Antibody Fv variants against a Cupriavidus head decoration protein

The starting design is an antibody Fv that sits with both chains against the head decoration protein from Cupriavidus, touching mostly loops. All structures and outcomes here come from computational prediction, and no binding was measured.

Target: MQILQEGNHTAEFLLSEGPGQISREQGVLAPTAAALPSGQVLAKNADGKFEPFEEADVATQPAEAVLYGAVPASAVDQPISYIARLAEVAQARLTGYTIAAKAGLASKNIIVR

Starting design: VH: QVQLQQSGAELVRPGTSVKMSCKAAGYTSIKHPIGWIKQRPGHGLEWIGDILPENGDTNYNEKFKVKATLTADTSSVTAYMQLSSLTSEDSAIYYCTREKNYSLPYWGQGTLVTVSA VL: DIVMTQSPSSLAMSVGQKVTLSCKSSQSLLNSELNASLLAWYQQKPGQSPKMLVYFVSNRHSGVPDRFIGSGSGTDFTLTISSVQAEDLADYFCQQGGQLPWTFGAGTKLELK

This is the structural model for those sequences.
Amino acid sequence: MQILQEGNHTAEFLLSEGPGQISREQGVLAPTAAALPSGQVLAKNADGKFEPFEEADVATQPAEAVLYGAVPASAVDQPISYIARLAEVAQARLTGYTIAAKAGLASKNIIVR
Amino acid sequence: QVQLQQSGAELVRPGTSVKMSCKAAGYTSIKHPIGWIKQRPGHGLEWIGDILPENGDTNYNEKFKVKATLTADTSSVTAYMQLSSLTSEDSAIYYCTREKNYSLPYWGQGTLVTVSA
Amino acid sequence: DIVMTQSPSSLAMSVGQKVTLSCKSSQSLLNSELNASLLAWYQQKPGQSPKMLVYFVSNRHSGVPDRFIGSGSGTDFTLTISSVQAEDLADYFCQQGGQLPWTFGAGTKLELK
Repeated sequence: MQILQEGNHTAEFLLSEGPGQISREQGVLAPTAAALPSGQVLAKNADGKFEPFEEADVATQPAEAVLYGAVPASAVDQPISYIARLAEVAQARLTGYTIAAKAGLASKNIIVR
Repeated sequence: QVQLQQSGAELVRPGTSVKMSCKAAGYTSIKHPIGWIKQRPGHGLEWIGDILPENGDTNYNEKFKVKATLTADTSSVTAYMQLSSLTSEDSAIYYCTREKNYSLPYWGQGTLVTVSA
Repeated sequence: DIVMTQSPSSLAMSVGQKVTLSCKSSQSLLNSELNASLLAWYQQKPGQSPKMLVYFVSNRHSGVPDRFIGSGSGTDFTLTISSVQAEDLADYFCQQGGQLPWTFGAGTKLELK
């Protein structure tokens, strides 16, 4: 029997965004053993690939994006869609958010409410 | 900034206990297990166990289950390892690590324990 | 426990040479959900902590030079250094993540010839 757990629905974190899809981009997520939900806070590593934001890494990998569509666990790079700019997001609907992420997201005009 | 900061070297007598610490930077680290590794010359690297700081859940290598006790303080994001009934076989460098993707991407600087009569 | 066997135990090389290090596991390291073997490689220089080079067999950790190439499957794995540099002289360890307790190979010492 497979036990299913309902995660965040796509874009539940998103309160507003710029017109059209100006706020969204496509990118590459580095391998991860865990599935990531919509609303996962993201940072870029030294190779330009996204990883879940880690407060311990904030000095070198500040938060800069929020995952738009959930993605499965993967042992290889995978394509993602993310909020890159010009959006308001609900703090309570974010995954991996800490106060250390706020400045990096704000620098991209991603406003945490 | 250092991801994992370990407590300083310990010089201790056989039969005593020692407790060392590993402070993780940042709050998000409570969601990731802190692992502990023993290294001795000639014996390589041995995984002792891990602890999830969020709730204190542990896994132990059976070889170390009696020797080591892992605890954590969630508010300070600090993991602790106590070694009991010390013998010369416990003289080693002990690393804490951050476990991710079934691997160990970040390591503390190590705590040298020397057990000397 | 899964036994990890590394060879050779030591190897002397000149700068610029290609190096191939072997790691064999006593059991398959394949995780069927990820369709990937759970094998990582670490470099340790004298007086320093180990540093991760590769995870999921072949994915370089962020910031690791592209001369470090991991490969293999099942029970047989290699780390190749395509053109050894002076700073690559170190001990190298493989580690399995397929079964607790996680276990390491005994290491390969890479030395200047």

H: and L: mark the binder's heavy and light chains, each numbered sequentially; unprefixed residues belong to the target. The heavy chain meets an acidic stretch, with H:Arg98 salt-bridged to Glu54, H:Tyr27 making a backbone hydrogen bond with Glu55, H:Ala25 against Ala56, and H:Gln3 against Ala56 and Asp57. H:Asn101 and H:Tyr102 lie along Pro31 to Ala33. The light chain shares that loop and also reaches Ala73 to Ala75, Asn45 and Ala46. Each variant is built on, and compared with, the best design so far, called the incumbent.

Variant 1. H:R98W+L:F56L replaces the CDR-H3 arginine paired with Glu54 and the CDR-L2 phenylalanine resting on Pro31, Ala33 and Ala75. In short, binding is likely much worse. The model finds no reliable placement for the binder. Losing either the charge pair or the broad aromatic surface could be responsible.

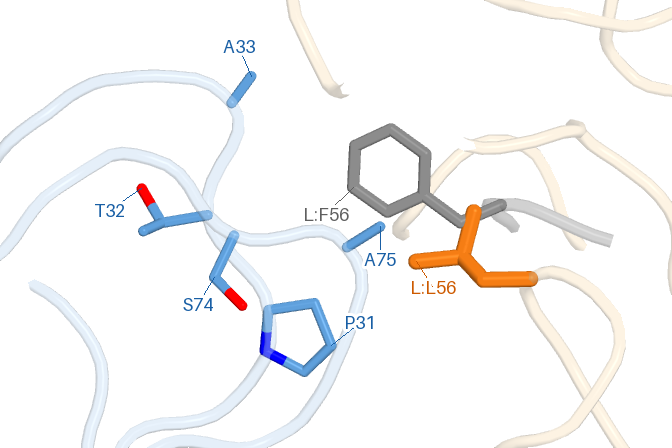
L:F56L near target Pro31, Ala33 and Ala75, with the old side chain gray, the new one orange and target residues blue. The close-ups each come from a single predicted structure, whose polar contacts are dashed; the discussion ignores those that don't recur across predictions.

Variant 2. H:T28D changes a CDR-H1 threonine that only grazes Glu54, Glu55, Gly96 and Thr98. With it installed, the Fv is predicted to be a superior binder. H:Asp28 lies against Glu55 and hydrogen-bonds to its backbone, while the H:Tyr27 bond to that residue disappears. The new contact apparently outweighs both this loss and the closeness of two negative charges. This variant becomes the incumbent.

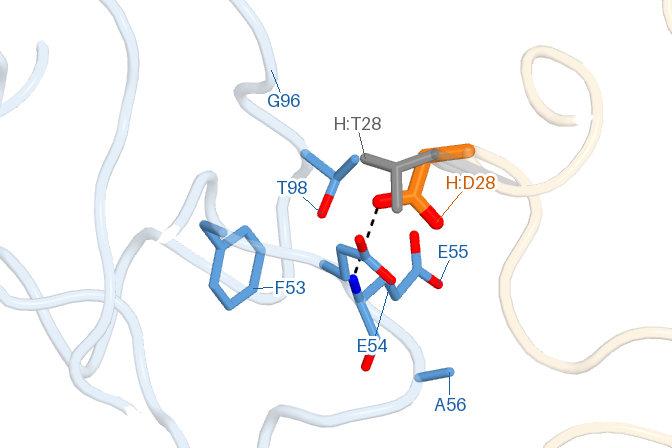
H:T28D beside target Glu54, Glu55 and Ala56.

Variant 3. L:Y55F+L:S62I alters a framework tyrosine on Pro31 and a CDR-L2 serine that touches Asn45 and hydrogen-bonds to the Ala46 backbone. Here, modelled binding gets worse. L:Phe55 still meets Pro31, and L:Ile62 spreads over Asn45, Ala46 and Asp47, but the hydrogen bond is gone, as is the H:Ala25 contact with Ala56. A greasy side chain may be a poor trade at this polar spot, though the missing tyrosine hydroxyl could also matter.

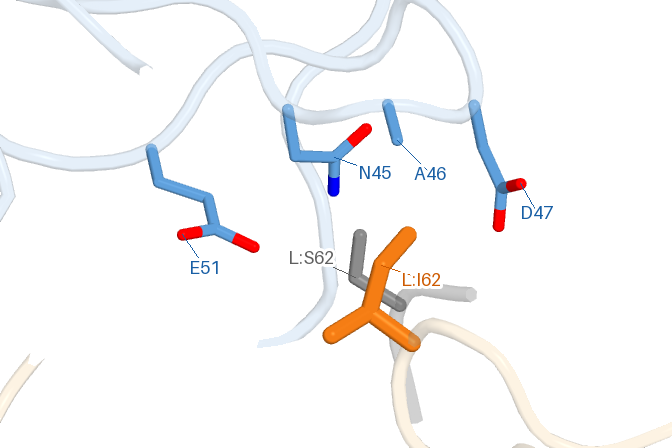
L:S62I beside target Asn45, Ala46 and Asp47.

Variant 4. L:L29I+L:S32E changes two CDR-L1 residues with no consistent hold on the target. The pair probably makes a better binder, according to the model. Neither new residue settles against the target, and H:Ala25 leaves Ala56, so contacts do not explain the gain. Both mutations join H:T28D in the new incumbent.

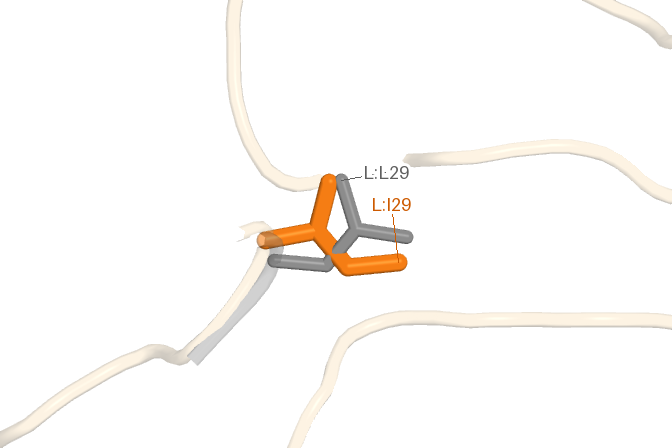
L:L29I, with no target residue close enough to draw.

Variant 5. L:L34W+L:F56L changes the CDR-L1 leucine lying on Ala33, Ala73 and Ser74, along with the phenylalanine on Pro31, Ala33 and Ala75. The short version is a large predicted loss of binding. No dependable pose emerges. These residues cover adjoining patches, and enlarging one while shrinking the other plausibly spoils a close fit.

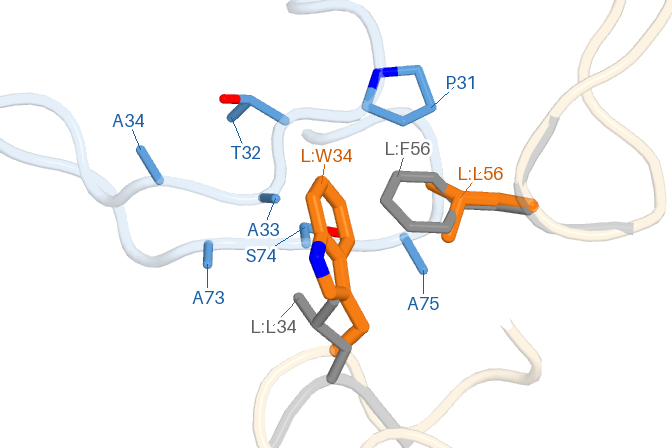
L:L34W+L:F56L laid onto the incumbent's pose, near target Pro31 to Ala34 and Ala73 to Ala75.

Variant 6. H:G26W+H:K100Q replaces a CDR-H1 glycine brushing Glu55 and Ala56, and a CDR-H3 lysine that in the incumbent forms a salt bridge with Glu54. With these installed, the Fv is expected to be a far inferior binder. H:Trp26 adds bulk without firmer contact, and H:Gln100 only skims Glu54. The lost charge pair is a plausible cause, although removing glycine may also strain its loop.

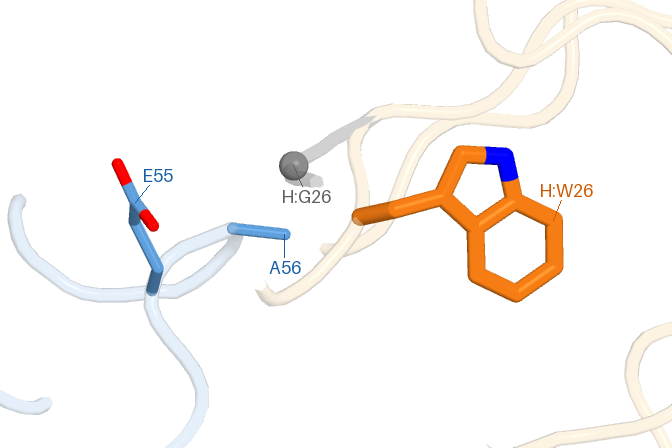
H:G26W near target Glu55 and Ala56.

Variant 7. L:L34S alone changes the leucine on Ala33, Ala73 and Ser74. Predicted binding gets much worse, and the complex can no longer be placed with confidence. This single mutation shows that the position matters in the model. Serine is probably too small and polar to cover the patch; tryptophan, tried only alongside another mutation, may be too large.

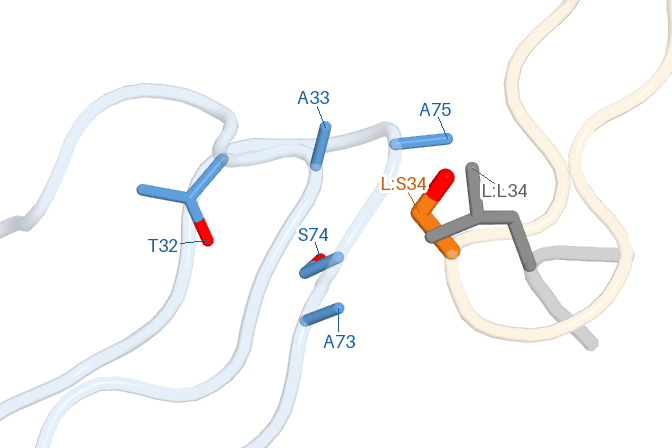
L:L34S near target Ala33, Ala73 and Ser74.

Variant 8. H:N101P+L:S62H replaces the asparagine that touches Thr32 and Ala33 and hydrogen-bonds to the Pro31 and Ala33 backbone, plus the serine bonded to Ala46. The computed verdict is probably a far worse binder. The binding pose becomes uncertain. Proline has no hydrogen-bond donor and restricts the loop, while histidine may crowd the serine's site; either could do the damage.

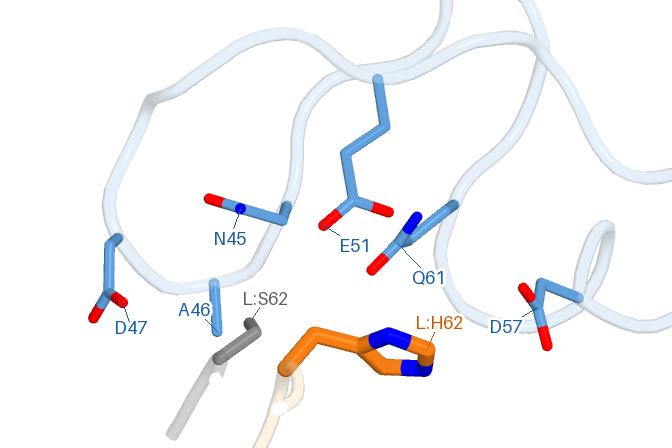
L:S62H near target Asn45, Ala46, Asp47 and Glu51.

Variant 9. H:Y27D+L:F56K changes a CDR-H1 tyrosine now in only faint contact with Glu55, and the phenylalanine on Pro31, Ala33 and Ala75. In brief, much weaker binding is predicted. The model settles on no trustworthy arrangement. Lysine would bring charge onto a nonpolar patch, and aspartate would add another acid near Glu55, so both are suspect.

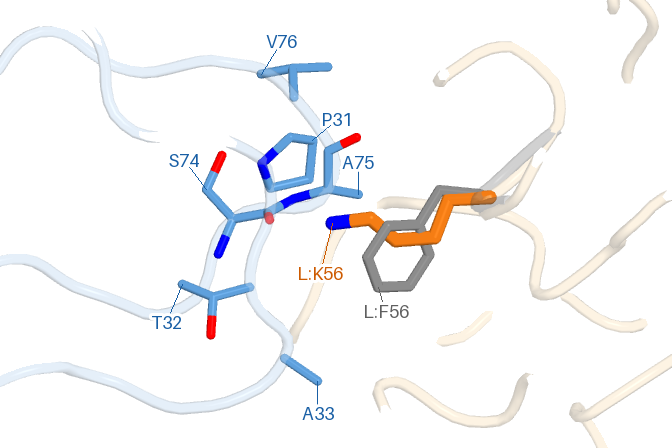
L:F56K laid onto the incumbent's pose, near target Pro31, Ala33 and Ala75.

Variant 10. L:L30F changes a CDR-L1 leucine that makes no lasting target contact. With it installed, the Fv is predicted to be a roughly equivalent binder. L:Phe30 also stays clear of the target, which presumably explains the tolerance. The incumbent stands.

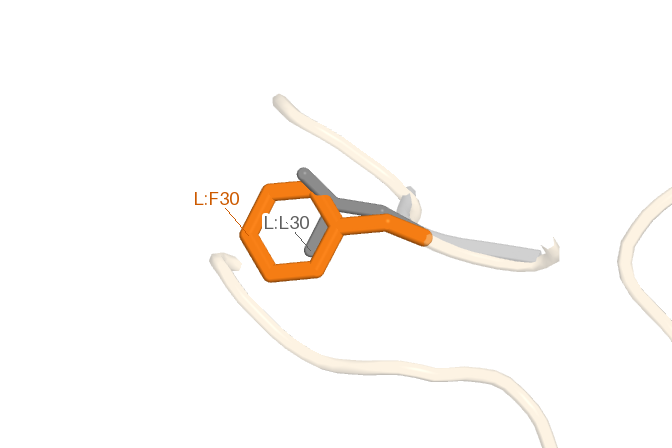
L:L30F, with no target residue in drawing range.

Variant 11. H:Y102W+L:A36I enlarges the CDR-H3 tyrosine on Ala33 and a CDR-L1 alanine at the edge of Ala75. For this pair, computed binding falls sharply. H:Trp102 keeps Ala33, L:Ile36 presses on Ala75, and H:Asp28 gains a bond to the Ala56 backbone. However, H:Asn101 loses its Thr32 contact and its hydrogen bonds to Pro31 and Ala33, suggesting that the added bulk displaces it.

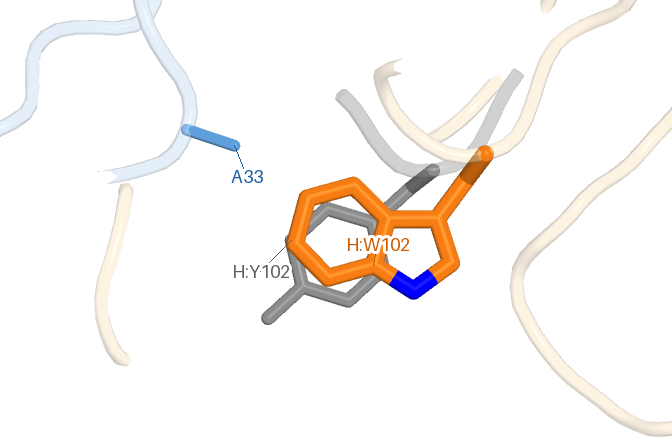
H:Y102W beside target Ala33.

Variant 12. L:N59F+L:S62R replaces the CDR-L2 asparagine that touches Pro31 and hydrogen-bonds to the Ala75 backbone, and the serine bonded to Ala46. The model reads this as probably a much poorer binder. It yields no convincing pose. Two compact polar residues give way to large ones, which may cost both backbone bonds.

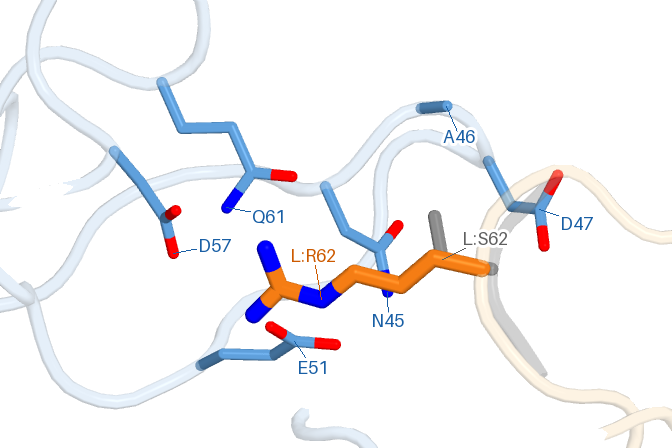
L:S62R laid onto the incumbent's pose, near target Asn45, Ala46, Asp47 and Glu51.

Variant 13. L:Y55R+L:S62A changes the tyrosine on Pro31 and the serine at Asn45 and Ala46. The upshot is far worse predicted binding. L:Arg55 hydrogen-bonds to the Pro31 backbone while H:Asn101 loses its own bond there, so the two may compete. L:Ala62 touches Asn45 but makes no bond to Ala46. New contacts from H:Gln3 and H:Ala25 to Ala56 do not compensate.

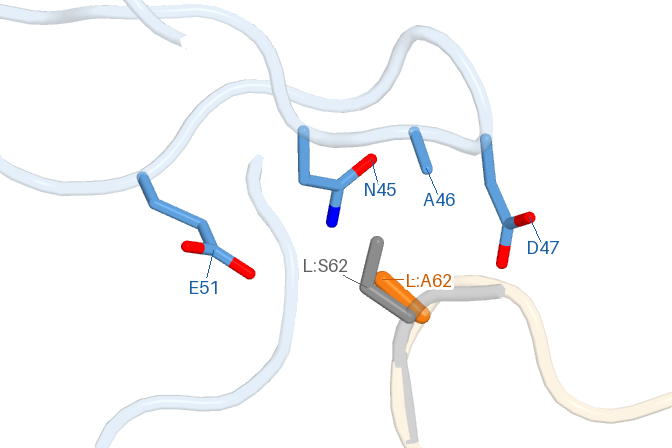
L:S62A beside target Asn45 and Ala46.

Variant 14. H:P33N+L:E32S changes a CDR-H1 proline and restores the original CDR-L1 serine, at positions with no stable target contact. With both installed, the Fv is expected to bind about as well as the incumbent, which stays. Neither new residue engages the target. This hints that L:Glu32 is dispensable, though the accompanying mutation prevents a clean test.

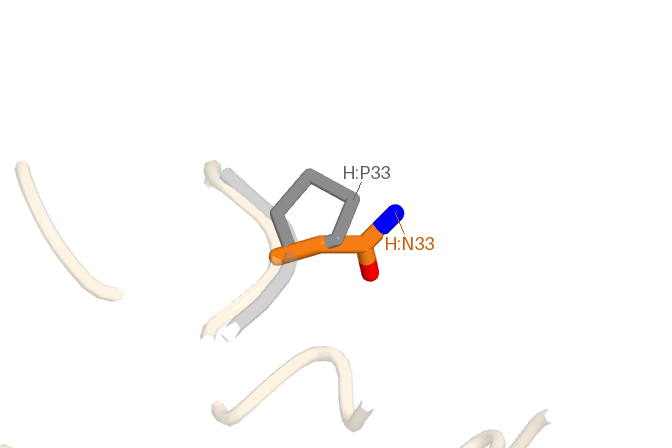
H:P33N, with no target residue near enough to show.

The overall best is variant 4, carrying H:T28D+L:L29I+L:S32E. It is predicted to bind far better than the starting design, with a confidently modelled interface.

Final design: VH: QVQLQQSGAELVRPGTSVKMSCKAAGYDSIKHPIGWIKQRPGHGLEWIGDILPENGDTNYNEKFKVKATLTADTSSVTAYMQLSSLTSEDSAIYYCTREKNYSLPYWGQGTLVTVSA VL: DIVMTQSPSSLAMSVGQKVTLSCKSSQSILNEELNASLLAWYQQKPGQSPKMLVYFVSNRHSGVPDRFIGSGSGTDFTLTISSVQAEDLADYFCQQGGQLPWTFGAGTKLELK

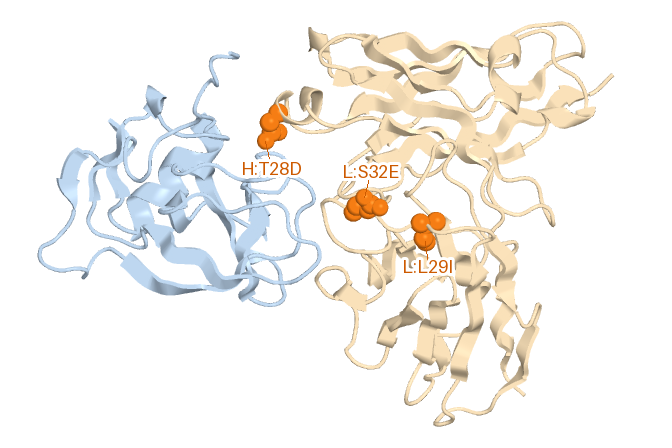
The whole final complex, with the target pale blue, the binder pale orange and side chains that differ from the start as orange spheres.

The predictions favor a binder that covers the target's small nonpolar residues with fitted hydrophobic side chains: leucine at L:34, the best-isolated case, and aromatics at L:55, L:56 and H:102. They favor compact polar residues that bond to target backbone, namely H:Asn101 at Pro31 and Ala33, L:Asn59 at Ala75, L:Ser62 at Ala46 and H:Asp28 at Glu55. Glu54 is best served by positive charges at H:98 and H:100, and H:Gln3 adds a hydrogen bond to Asp57. Away from the interface, L:Ile29 and L:Glu32 help as a pair for unexplained reasons.

Most of these preferences are inferred from paired mutations. With that caveat, the predictions argue against neutralizing the Glu54 partners, putting charged or small polar residues on the nonpolar patch, adding bulk around Ala33 and Ala75, and trading backbone hydrogen bonds for extra packing.